A nanobody against ARL14 effector protein-like from Hydra vulgaris

How do you grip a surface that is partly oily and partly polar? Our site on ARL14 effector protein-like, from Hydra vulgaris, mixes leucines, isoleucines and a tryptophan with lysines, asparagines and exposed backbone. A binder has to cover the hydrocarbon without stranding polar groups that would rather stay in water. Every structure here is a model, and every rise, fall or lack of effect is a computational estimate, not a measurement.

Here is the target, possibly one domain of the full protein: MNKILCTVGILSNDQSHKMVYTKSIGLKDLSSYSEKDRNLLLWRSGLSILNVNVKICLHHEQILLNRFANSQKNCIDPFKKHTTNINGGLREIDIQLAKDMCSIGIKTTPGFKMCPSCRKELVKK

And here is our starting nanobody: QVQLVESGGGSVQAGGSLRLSCAASGNLAGVFMIGWFRQAPGKEREGVAALQLTFLTAYYADSVKGRFTVSLDNAKNTVYLQMNSLKPEDTALYYCAARVSRDGPGPFDLKAYQYWGQGTQVTVSA

Predicted complex (target, then binder):
Amino acid sequence: MNKILCTVGILSNDQSHKMVYTKSIGLKDLSSYSEKDRNLLLWRSGLSILNVNVKICLHHEQILLNRFANSQKNCIDPFKKHTTNINGGLREIDIQLAKDMCSIGIKTTPGFKMCPSCRKELVKK
Amino acid sequence: QVQLVESGGGSVQAGGSLRLSCAASGNLAGVFMIGWFRQAPGKEREGVAALQLTFLTAYYADSVKGRFTVSLDNAKNTVYLQMNSLKPEDTALYYCAARVSRDGPGPFDLKAYQYWGQGTQVTVSA
């Protein structure tokens, strides 16, 4: 019988799955998450909602949900104008702002950060 | 690798309604967006409606806002386009398309869509 693996780990070839934490306790069905968390997992992982049997391990749950926003230390530079990393004055991109940014073709995900200059430029769009 | 099959086209009088279906199959894991496009005789293909599959965010062309609704039946991997208050100007061949790329200028950029269905004809008579 093949071991059931974390879908995010398979897609990303994440080394955490090569250690073979064989306890099934660590894998959750995508359907077991709240609607908000389910959609965040999909957006941040790159997986589609289209009827795919998605399993998520505790490691990727932590990275993509609990730790995601706090791990974003720099402005995402959505207009590609910074010559260095900018880590001051950062504000988190919430779900609605991420949707709005995607509607005008700016790649992002909820939990990324932007500096004041980029936020001001985004408003002009 | 992604197959899309449209259905639900037909003839209807102005003011009528139709519901188009786009059934998706194959390797769907990376599909980011399903879009509806249309092409009338002598015109270029244009975006009509699109559904971003994260948070099910819908986008509409101005010409169809308030009349058309896009939705998903995830159990059937099918995206619907509900078309109400149809006008003769809506007459066209309607296509669904799938986009795996998260980059691009917007939801109706034809070049961002890698997979296309065969189209279903919608004819709206006066």

Numbering runs sequentially along each chain, with no antibody scheme. At the outset, the binder's CDR2 lies against the target's helices, with F55 among target N39, L40, W43, I95 and K99. Binder L28, V31 and L53 gather around L50 on a target loop. From CDR3, R102 hydrogen-bonds to the backbone of target G46. Each candidate is made from the running best and compared with it, and all changes are in the binder.

Candidate 1. We begin in CDR1 with A29T, and the predicted interaction with the target is essentially unaffected. The alanine only grazes target S48, while threonine brings a hydroxyl and hydrogen-bonds to target N51. Binder Q52 also settles against target W43. Why no payoff? Perhaps the new bond merely replaces one to water. We keep the starting design.

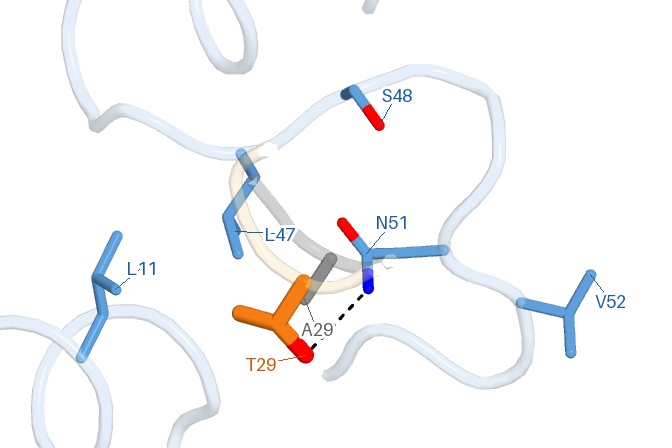
A29T beside target S48 and N51, with the old side chain in gray, the new one in orange and target residues in blue. The close-ups each come from a single predicted structure, whose polar contacts are dashed; a bond that most other predictions lack is treated as absent in the text.

Candidate 2. If T57Y were made in CDR2, binding would probably be compromised. The threonine rests against target K99, and with tyrosine the model cannot place the binder with confidence. A large ring may not suit a spot where a compact side chain meets a helix, but we have no reliable structure to check.

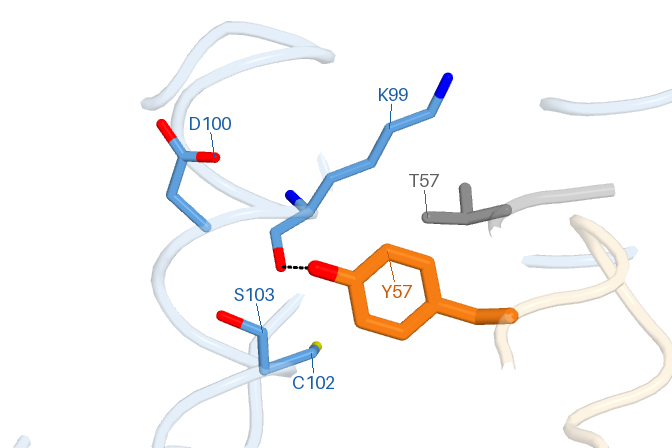
T57Y with target K99, D100, C102 and S103.

Candidate 3. G106Q, in CDR3, is a predicted loss for binding. The glycine only skims target S103 and G105, yet glutamine leaves the docking uncertain. Glycine can adopt backbone angles that other residues find costly, so it may matter for the shape of the loop.

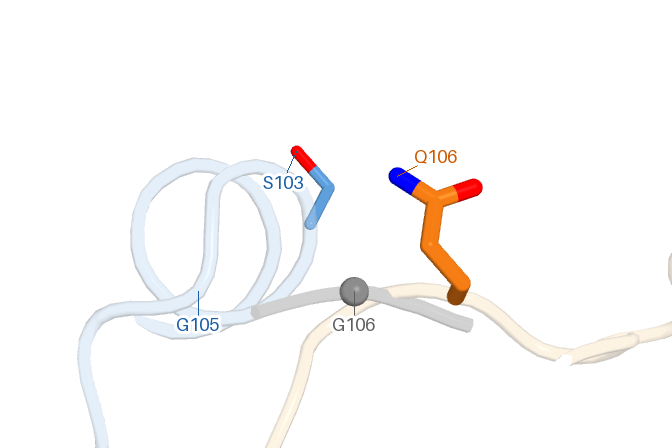
G106Q near target S103 and G105.

Candidate 4. Next is F55Q in CDR2, and the modelled interaction suffers. Phenylalanine lies among target N39, L40, W43, I95 and K99, and glutamine yields no dependable complex. A flexible polar amide is presumably a poor substitute for a flat hydrophobic ring in those surroundings.

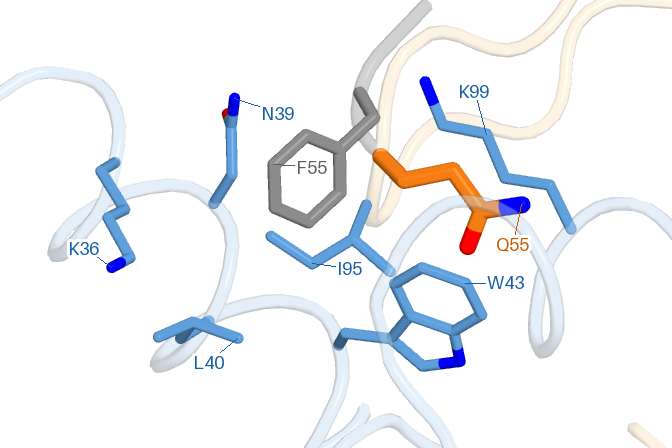
F55Q among target K36, N39, L40, W43, I95 and K99.

Candidate 5. Make L28T in CDR1, and binding would probably weaken. The leucine meets target L50, hydrocarbon against hydrocarbon, whereas the threonine variant has no trustworthy placement. Being shorter and more polar, threonine likely covers that target leucine less well.

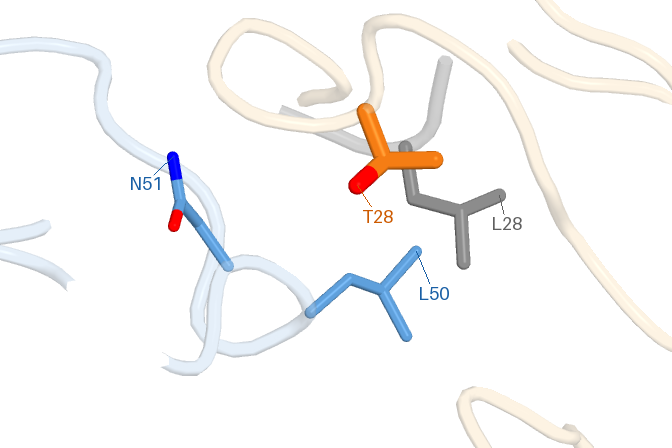
L28T beside target L50 and N51.

Candidate 6. L53P, in CDR2, is also computed to be a loss. This leucine leans on target I49 and L50, and with proline the binding geometry is unresolved. Proline shortens the hydrophobic reach and constrains the backbone, and either could be responsible.

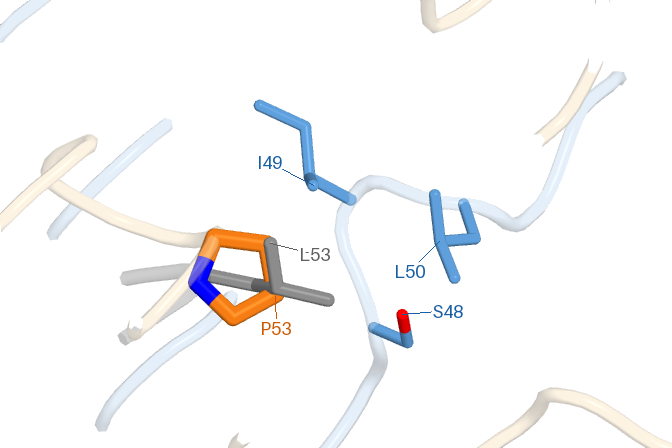
L53P against target S48, I49 and L50.

Candidate 7. With G106N in CDR3, the predicted interaction suffers. Glycine's faint touch on target S103 and G105 again gives way to an uncertain complex. Asparagine is smaller than glutamine and often stands in for glycine in turns, so perhaps there is little room for any side chain here.

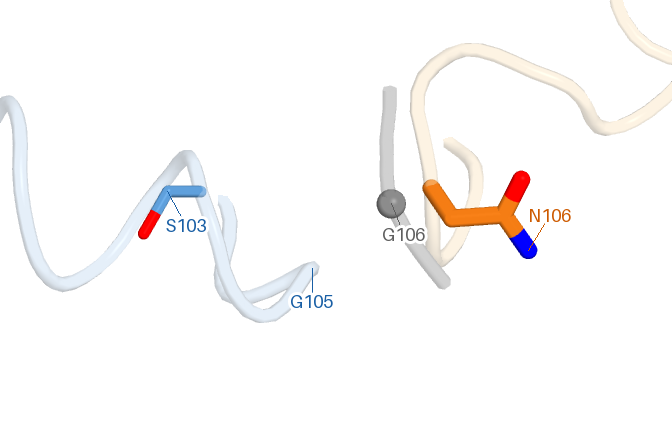
G106N near target S103 and G105.

Candidate 8. If we make Q52M in CDR2, binding is expected to improve. Glutamine only brushes target W43 and C102, while methionine packs properly against W43. Its flexible, nonpolar chain and polarizable sulfur plausibly suit the indole ring. Elsewhere, binder Y59 gains a hydrogen bond to the backbone of target K99, and framework N74 stops packing against target I49. Q52M is carried forward as the running best.

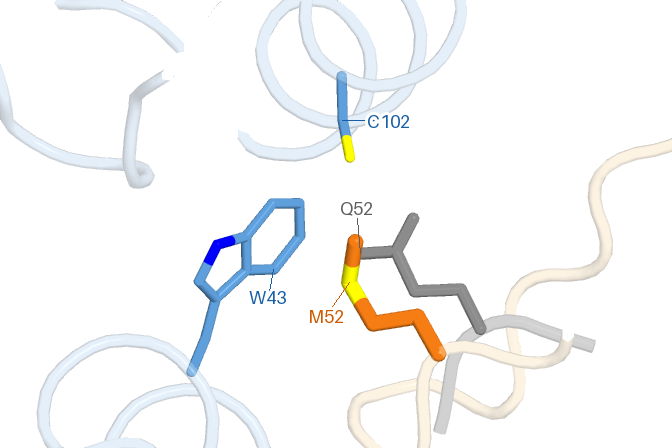
Q52M with target W43 and C102.

Candidate 9. M52L, at that same position, is a predicted loss. Leucine still contacts target W43, but the backbones of binder L28 and A29 lose hydrogen bonds to target S48. So hydrophobicity alone seems insufficient. The branched side chain may seat the binder differently, with consequences in CDR1. Methionine stays.

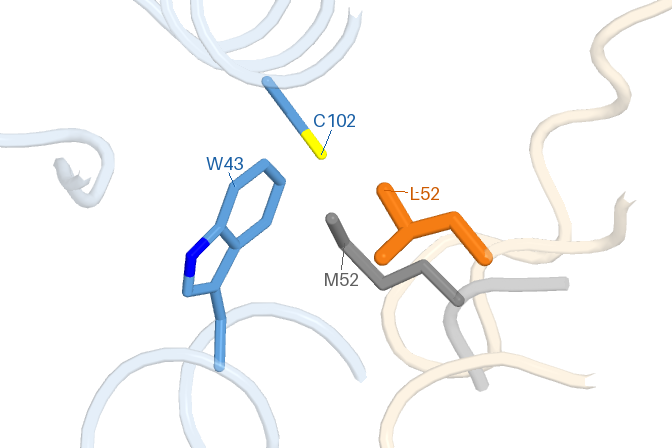
M52L with target W43 and C102.

Candidate 10. Now we pair T57E in CDR2 with G106S in CDR3, and the modelled interaction suffers badly. Beforehand, the threonine rests on target K99 and the glycine grazes target C102 and G105. Afterwards, no arrangement is convincing. You might expect glutamate to pair with the lysine, but we see no evidence of that, and we cannot divide the blame between the changes.

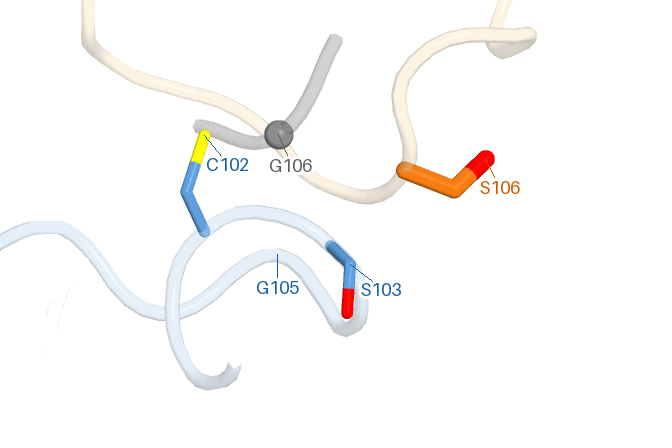
G106S, one of the paired changes, near target C102, S103 and G105.

Candidate 11. With T57S alone, binding would probably be compromised. Serine keeps the hydroxyl but lacks the methyl, and the packing against target K99 dwindles to a light touch. Binder R102 gains a hydrogen bond to the backbone of target W43, without making up the difference. Taken with tyrosine and glutamate, this suggests a close fit to threonine's size and shape.

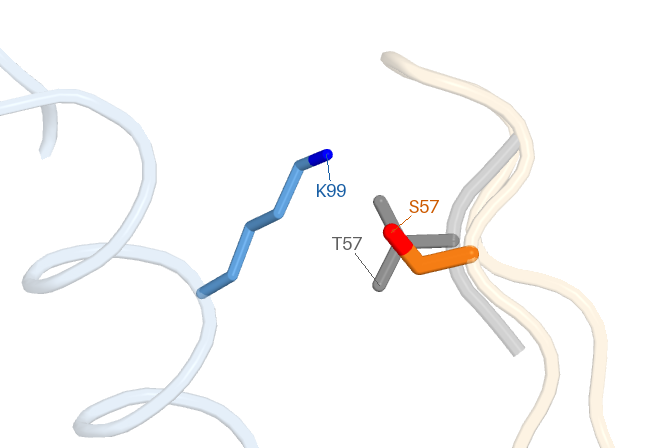
T57S beside target K99.

Candidate 12. F55L is a large predicted loss. In the running best, F55 has its hydrophobic contacts plus a backbone hydrogen bond to target N39. With leucine, the model finds no reliable way to dock. Leucine is oily too, so the ring's breadth and flatness probably matter.

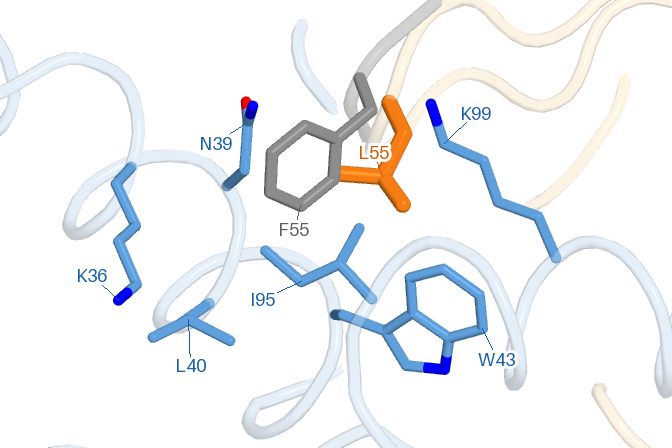
F55L among target K36, N39, L40, W43, I95 and K99.

Candidate 13. We turn to P105L in CDR3, and the computed interaction benefits greatly. Proline and leucine alike hardly reach target G105, so local contacts do not explain it. Look instead at binder R102, which gains hydrogen bonds to the backbone of target L42, W43 and L47. Removing proline's constraint may let the loop position that arginine better. This comes despite binder L28 losing its backbone bond to target S48, N77 leaving target L50, and D103 leaving target K107. The running best now carries Q52M and P105L.

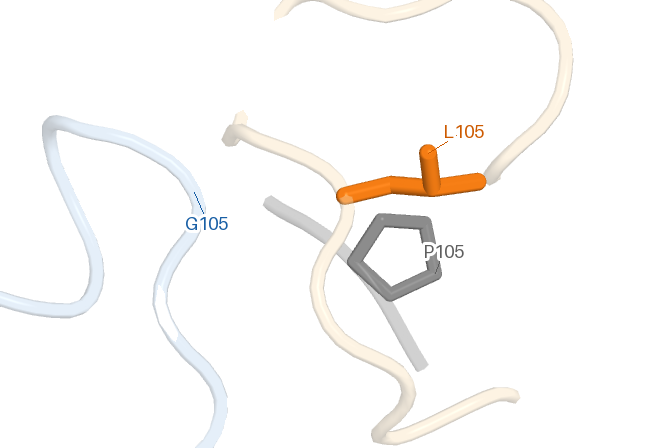
P105L near target G105.

Candidate 14. If T54S were made in CDR2, binding would probably be about the same. Threonine packs against target L42 and W43. Serine gives up L42, keeps W43 and hydrogen-bonds to its backbone. Binder A29 gains a backbone bond to target N51, and N74 bonds to the backbone of target I49, but R102 loses its bonds to target L42 and L47. The exchanges appear to cancel, and the running best stands.

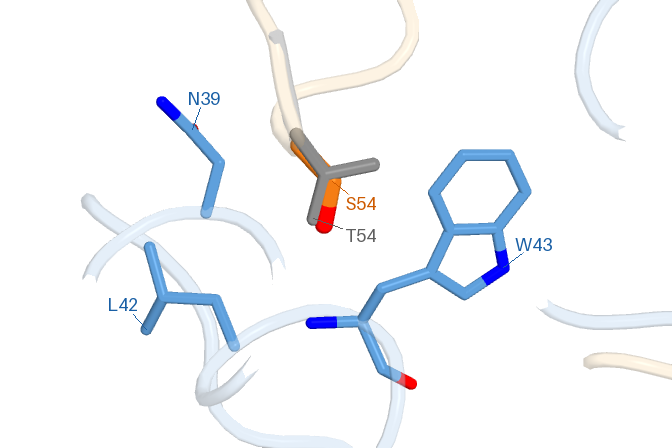
T54S with target N39, L42 and W43.

Candidate 15. F55Y is a major loss for predicted binding. Tyrosine still meets target N39, W43, I95 and K99, but loses the contact with L40 and the backbone bond to N39. Binder R102 also releases target L42 and L47, though N74 gains a bond to the backbone of target I49. The added hydroxyl may keep the ring from seating fully.

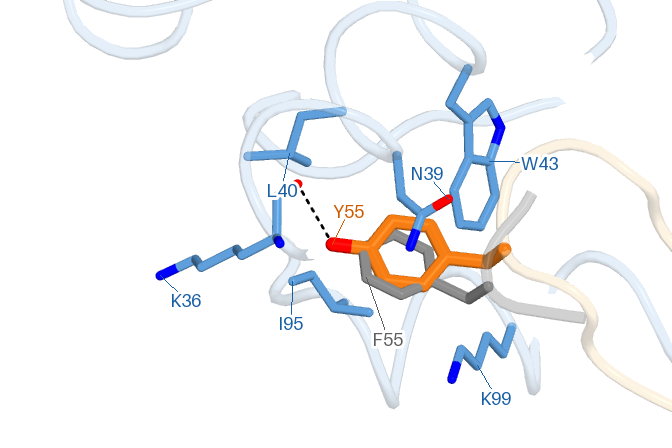
F55Y among target K36, N39, L40, W43, I95 and K99.

Candidate 16. Combine A29T in CDR1 with T54I in CDR2, and the predicted interaction benefits. Where alanine skimmed target S48 and N51, threonine hydrogen-bonds to N51. Isoleucine keeps the old threonine's contacts with target L42 and W43 and adds N39, plausibly because it retains the branching while offering more hydrocarbon. Binder F55 now reaches target K36, and R102 loses its bond to the backbone of target G46. A29T alone was neutral, but in an earlier background, and T54I is never tried alone, so the credit belongs to the pair. Both enter the running best.

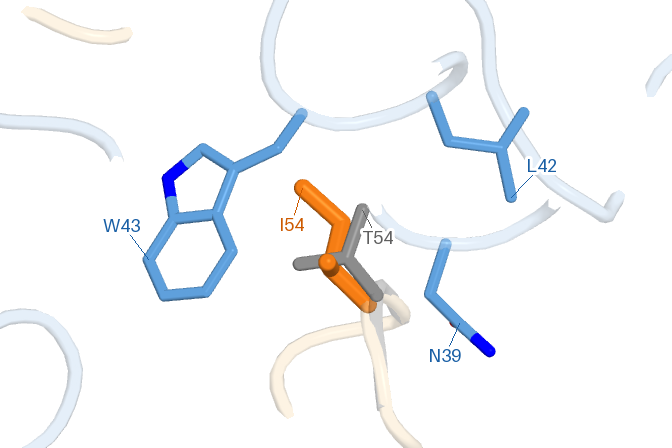
T54I, one of the paired changes, with target N39, L42 and W43.

Candidate 17. With F55P, binding would probably be severely compromised. Proline retains target W43 and K99 but gives up K36, I95 and N39, including the backbone hydrogen bond. Binder M52 loses target W43, Y59 loses target C102, and R102 loses its bond to target L42. Proline has neither the ring's reach nor a backbone NH, and the disruption seems to spread to its neighbors. We keep phenylalanine.

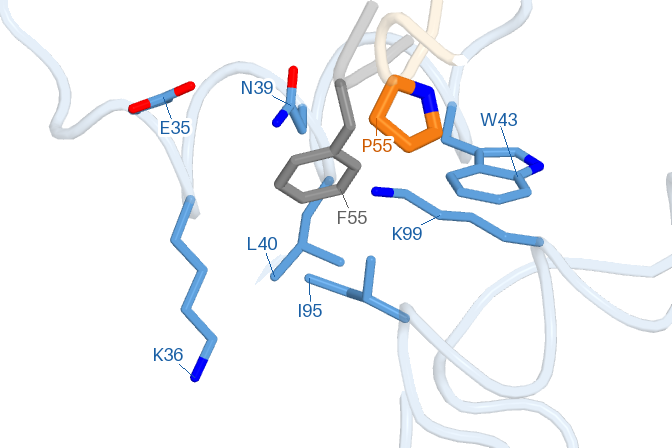
F55P among target K36, N39, L40, W43, I95 and K99.

Our best design overall is candidate 16, carrying A29T, Q52M, T54I and P105L. It is predicted to bind far better than the start, with a confidently modelled interface.

Here is its sequence: QVQLVESGGGSVQAGGSLRLSCAASGNLTGVFMIGWFRQAPGKEREGVAALMLIFLTAYYADSVKGRFTVSLDNAKNTVYLQMNSLKPEDTALYYCAARVSRDGLGPFDLKAYQYWGQGTQVTVSA

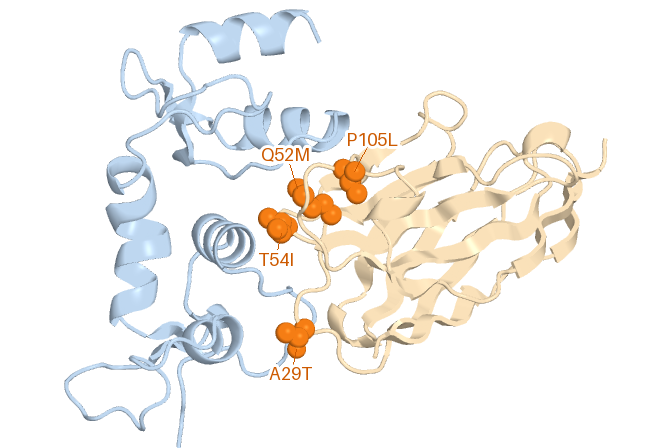
The whole final complex, with the target in pale blue, the binder in pale orange and side chains that differ from the start as orange spheres.

So what does this target want? The predictions favor a well-fitted hydrophobic CDR2 around target W43. That means phenylalanine at binder position 55, methionine at 52, and isoleucine at 54, the last supported only together with threonine at 29. They favor leucines at 28 and 53 against target L50, and a compact threonine at 57 against target K99. For the target's exposed backbone, the preferred model offers binder Y59 and R102 as hydrogen-bond partners, with leucine at 105 and glycine at 106 probably helping to shape CDR3.

The predictions argue against replacing F55, even with a close relative, against branched leucine at 52, and against resizing 57 or adding a side chain at 106. They disfavor proline at 53, 55 and 105. They also caution against trusting an extra hydrogen bond, which here does not by itself ensure better predicted binding.